The binder covers a largely nonpolar surface on the F-type ATPase subunit delta from the Microgenomates group, where strands and loops lie between helices. The starting design is a minibinder of 64 residues that lays two helices across this surface.

Target sequence: MDILSTILTNTYTIQDLRRRVRLLKSHLENIYFGHHREELSPEDSSWISSLSDSFVSEFNKDNIHALFNSLEDQIKKLNPLVIYLAFEPGQEQIEQIGFWVKKNLTQPKVFEIKIDPALLGGAALVNGGVYKDYSLRSKIGEQGETILAEFKKYIR

Starting binder sequence: DIERLIEAIKELNTRIIVVAIEVFDAFENGGGDSEEVEEELEKILDELFDELYELMMELKEALN

Predicted starting complex, target first:
Amino acid sequence: MDILSTILTNTYTIQDLRRRVRLLKSHLENIYFGHHREELSPEDSSWISSLSDSFVSEFNKDNIHALFNSLEDQIKKLNPLVIYLAFEPGQEQIEQIGFWVKKNLTQPKVFEIKIDPALLGGAALVNGGVYKDYSLRSKIGEQGETILAEFKKYIR
Amino acid sequence: DIERLIEAIKELNTRIIVVAIEVFDAFENGGGDSEEVEEELEKILDELFDELYELMMELKEALN
């Protein structure tokens, strides 16, 4: 069973992926070694409870640290789609975007959300060094330049 | 009211984000038809931006 792929089934952002990996490690360390852990949110407790017995059986006292080291290395090699937004999305919005991405793209990607209020609305996207601005800021600027170019034709 | 406008803006922005991702995917992974697909999606995106701008202006007015 591929541990990273299993976690990614219901995990859409790189921020949530990192958080869930830390959460799972802490949960298993508590079980195996009695390490103290902080109180879980209802959402995090629900996610831990959703993990199948077959997935959890991949881990034991002897392999836990090697498996999490490997998982952390795999996560460092991910190349997420970076999504710049003007304002923080709600969890419902993240899930809608994530579900659409998994269903509709040929290579579903984990994404990284960053906030830039100057965008005003929409999104700016970065993948593999390629940047595209699909924000309201970009559309206003484009129209302004076009209008100015047309206006200059009338002033001779 | 203000709460209605904020929710409408959030919903519309989600639609814009999804369409933007679709345009980007067509740009990076499109075949011979990608130029037409991008153009069609960009028209949709322009219409969504017009709606978003109007909602943001309504919100600005409501906050004054």
């Amino acid at each position: 069973m591929d541990i990273l792929s299993t976690i990614l089934t219901n995990t859409y952002t790189i921020q949530d992926l990192r958080r869930r990996v830390r959460l799972l490690k802490s949960h298993l360390e508590n079980i195996y070694f009695g390490h103290h852990r902080e109180e879980l949110s209802p959402e995090d407790s629900s996610w831990i409870s959703s993990l199948s017995d077959s997935f959890v059986s991949e881990f034991n006292k002897d392999n836990i640290h090697a498996l999490f080291n490997s998982l952390e290395d795999q996560i460092k090699k991910l190349n997420p789609l970076v999504i710049y937004l003007a304002f923080e999305p709600g969890q419902e919005q993240i899930e809608q975007i994530g579900f659409w991405v998994k269903k509709n793209l040929t290579q579903p990607k984990v994404f990284e959300i960053k906030i830039d209020p100057a965008l005003l609305g929409g999104a700016a996207l970065v993948n593999g060094g390629v940047y595209k601005d699909y924000s309201l800021r970009s559309k206003i600027g484009e129209q302004g330049e076009t209008i100015l170019a047309e206006f200059k034709k009338y002033i001779r | 009211d203000i709460e209605r406008l904020i929710e409408a803006i959030k919903e519309l922005n989600t639609r814009i984000i999804v369409v933007a991702i679709e345009v980007f995917d067509a740009f990076e992974n499109g075949g011979g038809d990608s130029e037409e697909v991008e153009e069609e999606l960009e028209k949709i995106l322009d219409e969504l931006f017009d709606e978003l701008y109007e909602l943001m202006m309504e919100l600005k007015e409501a906050l004054n």

Every structure and every statement about binding here comes from computational prediction, not from measurement.

Binder helix 1 runs past target F87 and Q93, over I97 and W100, and on to the strands around L125 and V130. Helix 2 lies along the target stretch from Y134 to I140. Residues numbered up to 64 below are the binder's, and higher numbers are the target's. Each variant is built on and compared with the reference, the best design so far, which is initially the starting design.

## Variant 1

K10Q+A20V+E22Y+F27G makes computed binding go down sharply. Binder Q10 loses the backbone hydrogen bond to target Q93, and G27 has no side chain to rest against K132. V20 reaches L125 as well as Y134, while Y22 stays on W100. Nearby contacts with V130, N127 and Y134 slip, so the extra bulk at 20 may disturb the fit, though no replacement is isolated.

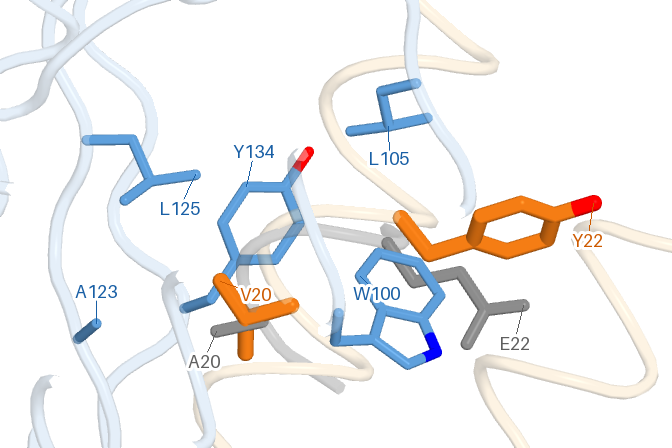
A20V+E22Y near target W100, L125 and Y134, with old side chains in gray, new ones in orange and target residues in blue. Only one of the repeated predictions is pictured each time, with dashes for its possible hydrogen bonds; some don't hold up in repeat predictions, and the text doesn't count them.

## Variant 2

With I9L+I16V+D25P+F49I, the modelled interaction gets much weaker. L9 finds target F87 and V16 stays by G122, but I49 keeps only L136 and K139 from the phenylalanine's broad footprint. P25 leaves L105, and the whole binder shifts. Proline lacks the backbone NH that a helix needs, so distortion of helix 1 is a plausible contributor.

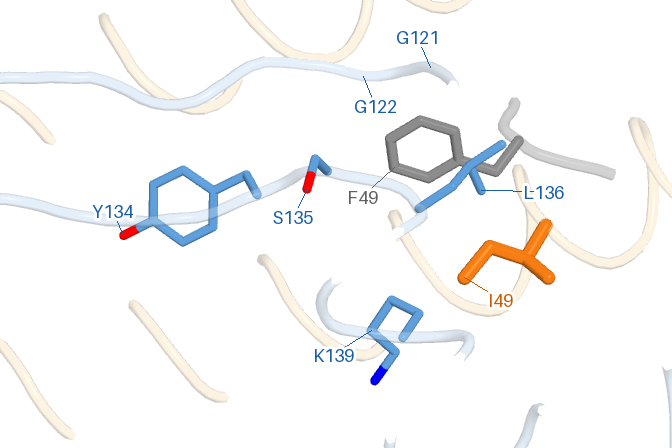
F49I beside target G122, Y134, S135, L136 and K139.

## Variant 3

D25Y+F49W+L52Y+M56P is far less likely to bind, by the model. Y25 stays on target L105, and Y52 gains a hydrogen bond to the L120 backbone. However, W49 trades all the old partners of that position for I140, and P56 lets go of L136. Two bulkier rings and a proline probably keep helix 2 from sitting as before.

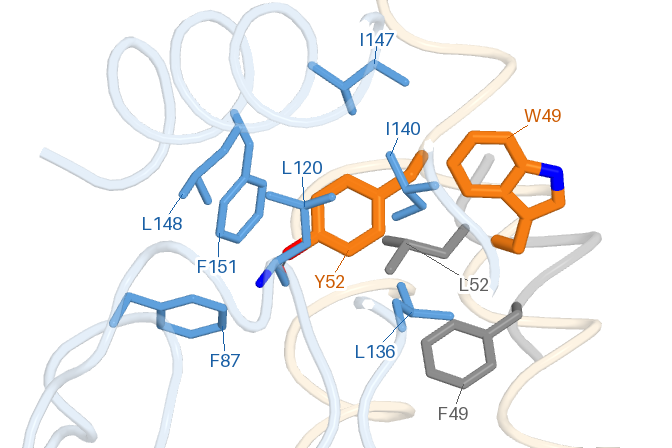
F49W+L52Y near target L120, L136 and I140, with the old binder laid onto the new pose.

## Variant 4

For A20G+E28D+L45E+D46S, the predicted effect is strongly negative. G20 only grazes target L125 and Y134, the shorter D28 loses the hydrogen bond to N127, and S46 cannot keep the salt bridge with K139. E45 puts a charge where leucine lay against the Y134 ring. These losses likely add up, despite a few new contacts from binder I16 and I17.

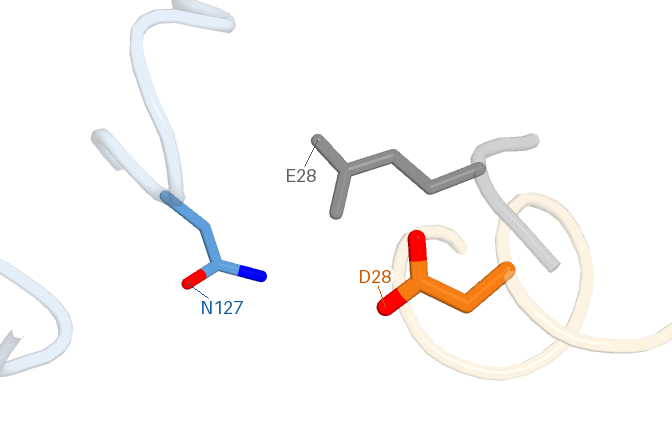
E28D beside target N127, with the old binder laid onto the new pose.

## Variant 5

The modelled interaction gets far weaker with K10T+V18E+A20L+D25L. No reliable bound arrangement emerges, so only the old contacts offer clues. Binder V18 lay against target I97 and W100, a poor setting for a carboxylate, and leucine at 20 may need more room than there is beside Y134.

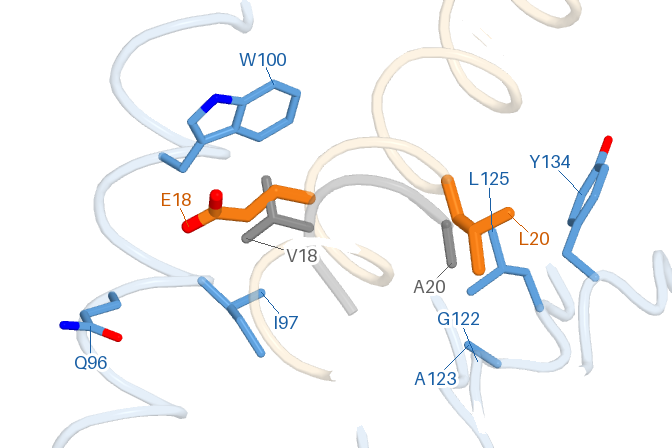
A20L+V18E near target I97, W100, L125 and Y134.

## Variant 6

Computed binding goes down steeply for N13K+I17A+F49L+L52S, and the model cannot place the binder with confidence. In the reference, N13 hydrogen bonds to the target G122 backbone, I17 meets L85 and I97, and F49 and L52 cover the loops around G121 and L136. Changing that anchor while shrinking three nonpolar side chains may remove too much at once.

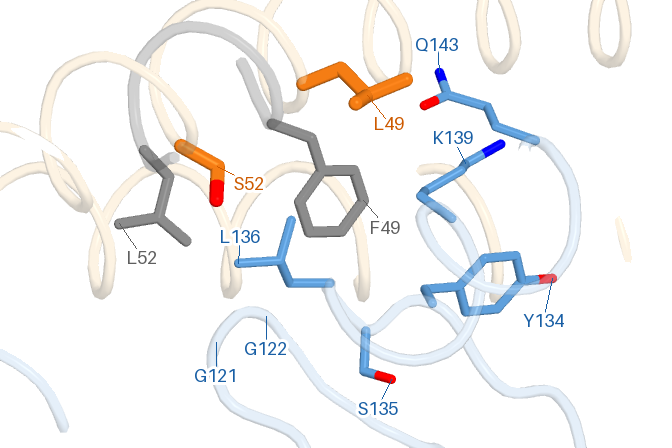
F49L+L52S near target G121, G122, Y134 and L136, with the variant laid onto the earlier design's pose.

## Variant 7

E28H leaves computed binding about level, and the reference stays. The histidine gives up the hydrogen bond to target N127 and leans on V130 instead. Elsewhere, binder K10 meets F151 and the salt bridge between D46 and K139 disappears. Neither lost polar link seems essential.

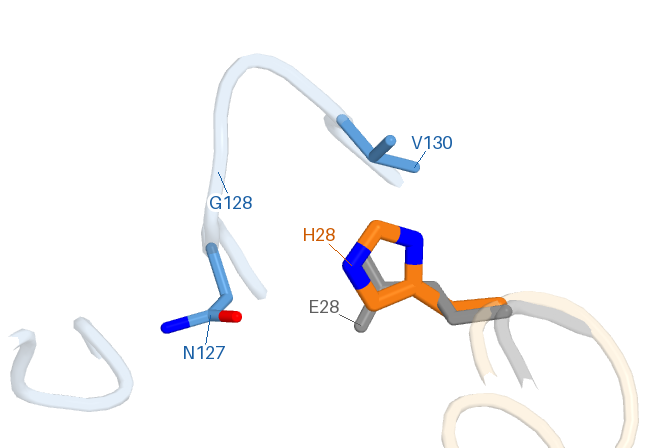
E28H near target N127, G128 and V130, with the old binder laid onto the new pose.

## Variant 8

By the model, I16A+V18Q+L45F+Y53F is much less likely to bind. Its placement is too uncertain to read new contacts. A16 removes bulk that covered target G122, Q18 brings a polar amide to the site by I97 and W100, and F45 may crowd Y134. F53 loses only a hydroxyl near I140, chemically the mildest change.

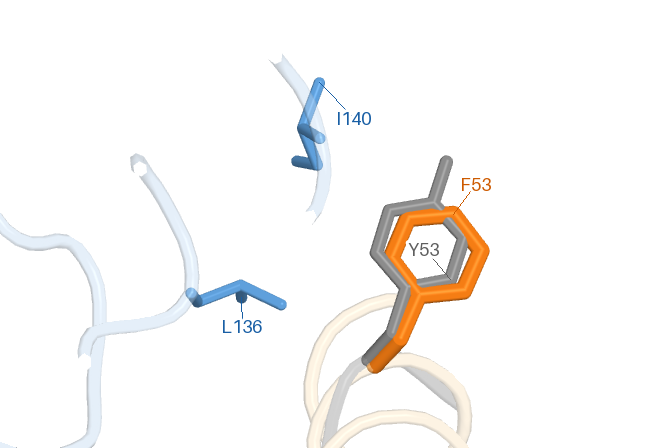
Y53F near target L136 and I140, with the variant laid onto the earlier design's pose.

## Variant 9

F24E+E28Q+L45V+M56I has a large negative predicted effect and yields no dependable complex. Binder F24 had the widest footprint of any residue, lying among target L81, L125, V126, N127, V130, K132 and Y134. Putting a charge in this mostly nonpolar pocket is the likeliest cause, although the other replacements may contribute.

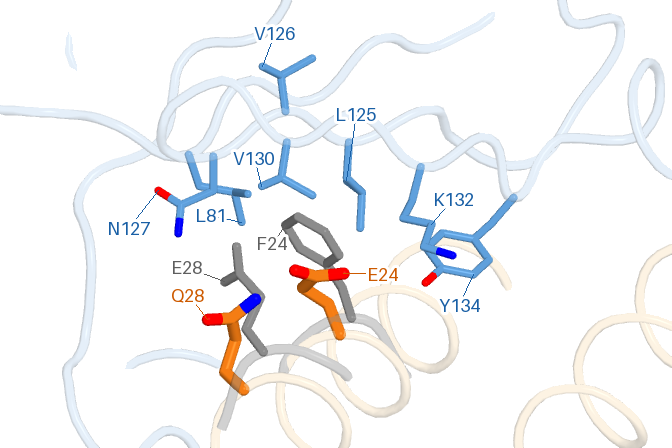
F24E+E28Q near target L81, L125, N127, V130 and Y134, with the variant laid onto the earlier design's pose.

## Variant 10

With N13P+F24Y+L52W+Y53F, computed binding goes down a long way. Y24 keeps much of the pocket and adds hydrogen bonds to the target backbone at N127 and V130, while W52 and F53 reach L148 and G144, respectively. P13, however, loses both F87 and the hydrogen bond to G122. That loss, with a proline inside helix 1, may outweigh the gains, so the tyrosine cannot be judged separately.

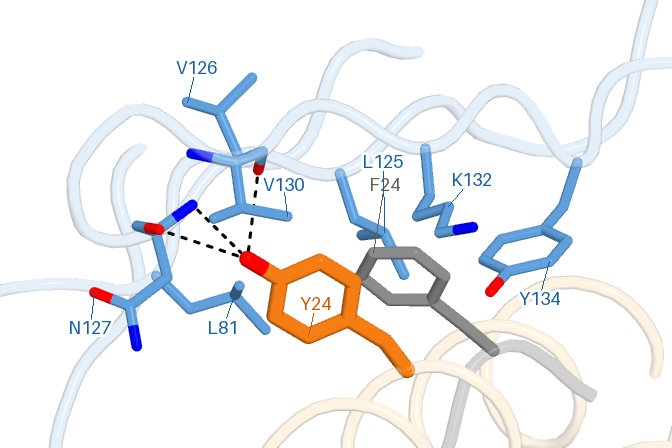
F24Y among target L81, L125, N127, V130, K132 and Y134.

## Variant 11

E22M+V23W+F24D+F27Y makes the modelled interaction much weaker. D24 forms a salt bridge with target K132 and a hydrogen bond to N127, but no longer touches L81, V126 or V130. M22 leaves W100, while W23 and Y27 keep their predecessors' partners. The new polar links apparently do not repay the lost nonpolar contact.

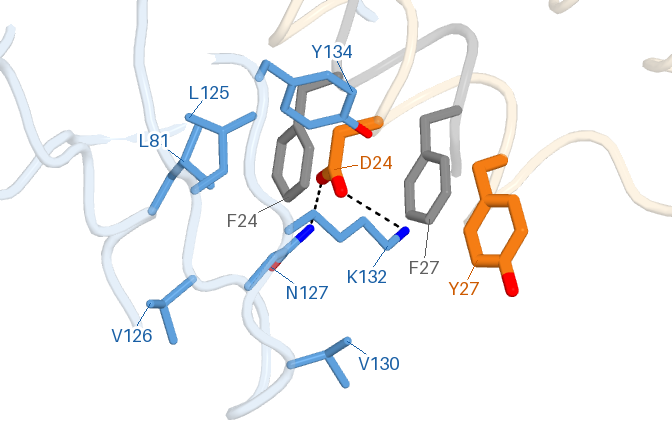
F24D+F27Y near target L81, L125, N127, K132 and Y134.

## Variant 12

The predicted effect of I16K+I17Y+F24D+L45Q is heavily negative, with no trustworthy position for the binder. All four original side chains were nonpolar and touched the target. Aspartate again replaces the ring at 24, lysine and glutamine bring polar groups to the sites by G122 and Y134, and tyrosine may be too large for the space by L85 and I97.

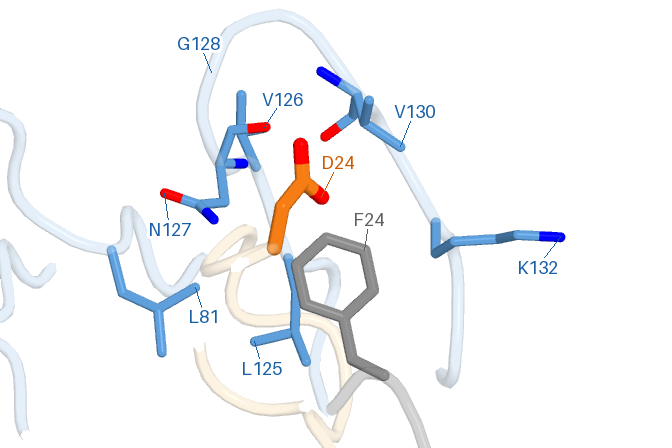
F24D near target L81, L125, V130 and K132, with the variant laid onto the earlier design's pose.

## Variant 13

I17V is more likely to bind, by the model, and becomes the reference. Valine, one carbon smaller, keeps the contact with target I97 and gives up L85. The contacts alone do not explain the gain. Isoleucine may be a little too large here, with valine letting the helix settle while still covering nonpolar surface.

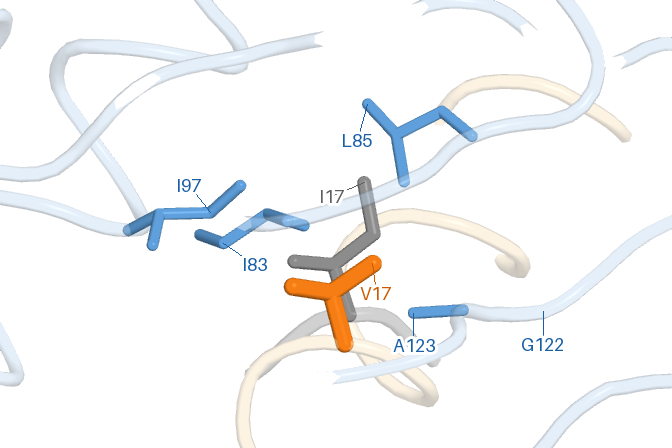
I17V among target I83, L85 and I97.

## Variant 14

Computed binding goes up with L12T+V18I+V23I+E28L, and all four replacements carry forward. I18 still meets target I97 and W100, and I23 still meets Y134, each with an extra carbon to offer. L28 exchanges the hydrogen bond to N127 for contact with both N127 and V130, while position 12 stays out of the interface. Fuller nonpolar coverage is a reasonable explanation, but the credit cannot be divided.

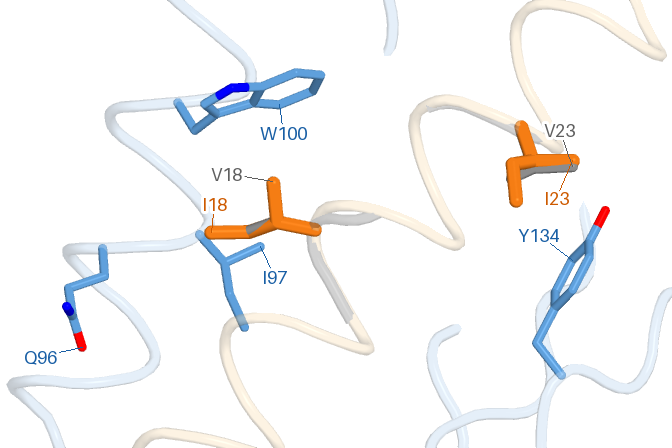
V18I+V23I beside target Q96, I97, W100 and Y134.

## Variant 15

With E11Q+E22N+F49L+M56Q, the modelled interaction gets stronger, and this variant takes over as the reference. Q56 hydrogen bonds to the target L120 backbone, which methionine only brushed. L49 releases Y134 but holds S135, L136 and K139. N22 stays on W100, and Q11 removes a negative charge near E92.

Binder D50 also gains a salt bridge with K139, V17 reaches I83, and L52 reaches L136, suggesting a closer overall fit. Since F49L also appears in variant 6, its value cannot be separated from the replacements that accompany it.

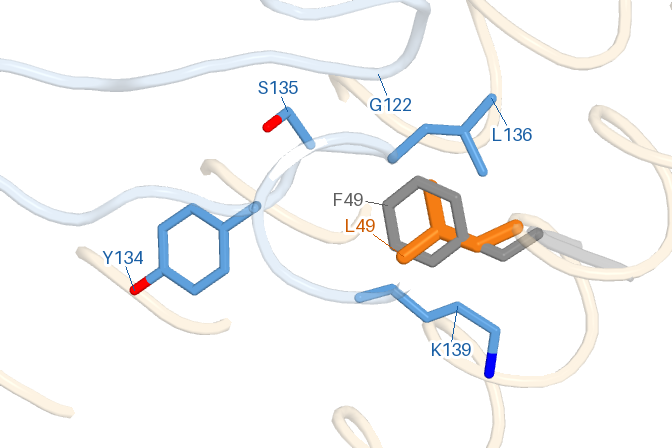
F49L beside target Y134, S135, L136 and K139.

## Variant 16

K10R has an essentially neutral predicted effect and is not kept. In the reference, the lysine now only skims target F87 and Q93, and arginine is just as loose against Q93 and I155. Binder Y53 picks up I140, but exchanging one long positive side chain for another at this edge seems to matter little.

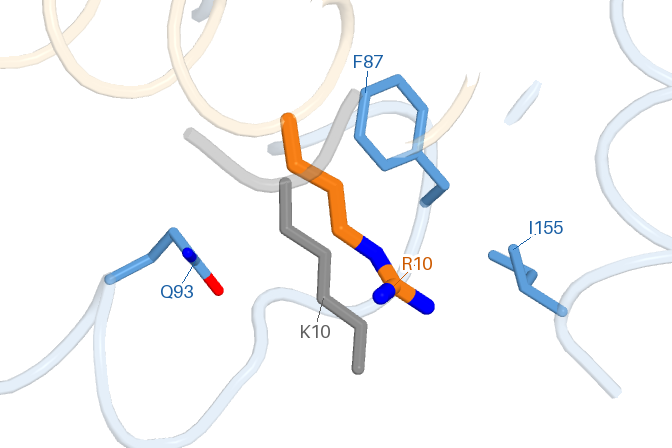
K10R near target F87, Q93 and I155.

## Variant 17

I21V+F24P+L45V+L49F sends computed binding far down and leaves the binding arrangement unresolved. Proline removes the ring from the pocket at 24 and probably disrupts helix 1. V21 and V45 shorten side chains that reached target L81, V101, L125 and Y134. F49 restores a residue that earlier references accommodate, making it a less likely cause.

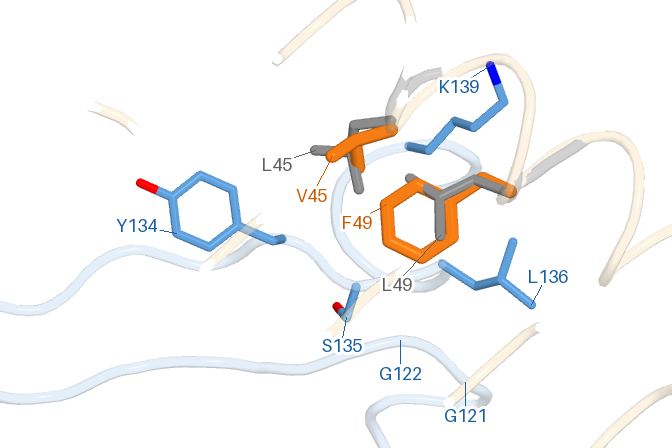
L49F+L45V near target Y134, L136 and K139, with the variant laid onto the earlier design's pose.

## Variant 18

A20F alone makes the design far less likely to bind, by the model. The ring touches much more of the target than alanine did, spanning A123 to L125 and K132 to Y134. Yet binder I23 and F24 both lose Y134, and L28 loses V130. The large side chain appears to act as a wedge, gaining contacts at its neighbors' expense.

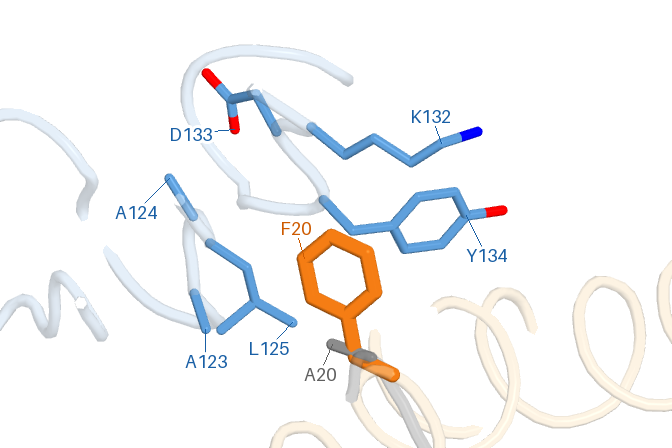
A20F among target A123, L125, K132 and Y134.

## Variant 19

The modelled interaction is about unchanged by L52F, so the reference stands. Phenylalanine keeps target G121 and L136 and extends to F87, while binder I9 loses F87 and Y53 gains L136. There seems to be room for a ring here, but it mostly redistributes contact.

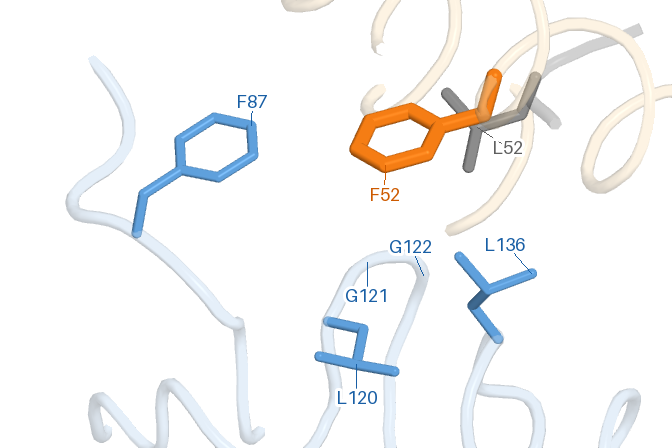
L52F near target F87, G121 and L136.

## The resulting design

The best design is variant 15, which carries E11Q+L12T+I17V+V18I+E22N+V23I+E28L+F49L+M56Q. By the model it is far more likely to bind than the starting design, and its interface is predicted with confidence.

Final binder sequence: DIERLIEAIKQTNTRIVIVAINIFDAFLNGGGDSEEVEEELEKILDELLDELYELQMELKEALN

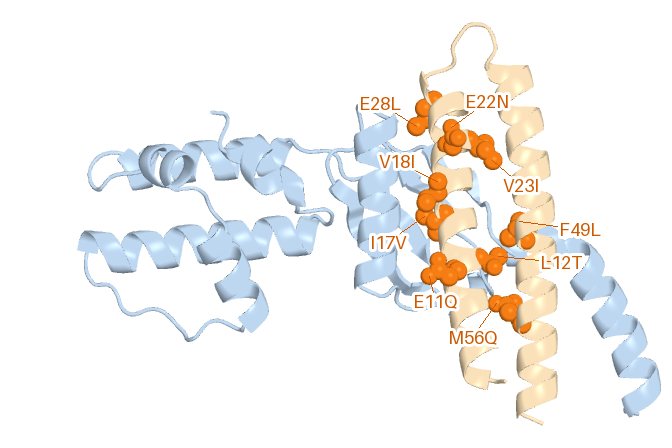
The whole final complex, with the target in pale blue, the binder in pale orange and side chains that differ from the start as orange spheres.

## What the target wants

The predictions favor a closely fitted nonpolar face on helix 1. Binder F24 fills the pocket by target L81, L125 and Y134, I21 meets L81, V101 and L125, and I18 covers I97 and W100. Size has the clearest support at two positions tested alone: valine is preferred to isoleucine at 17, and alanine is strongly preferred to phenylalanine at 20. No variant that changes A20, F24 or L45 comes close to its reference, although most of that evidence involves combined replacements.

Around this core, the favored design places I23 and L45 on target Y134, L28 by V130, and leucines at 49 and 52 on L136, with phenylalanine also tolerated at 52. Its polar groups have specific partners: N13 and Q56 hydrogen bond to the target backbone at G122 and L120, and D46 and D50 pair with K139.

The predictions argue against bulk at 20 and, less directly, against charged or polar side chains at 18, an acid at 24, prolines within either helix, and shrinking several nonpolar contacts together. They favor added contact only where it leaves the neighboring residues seated.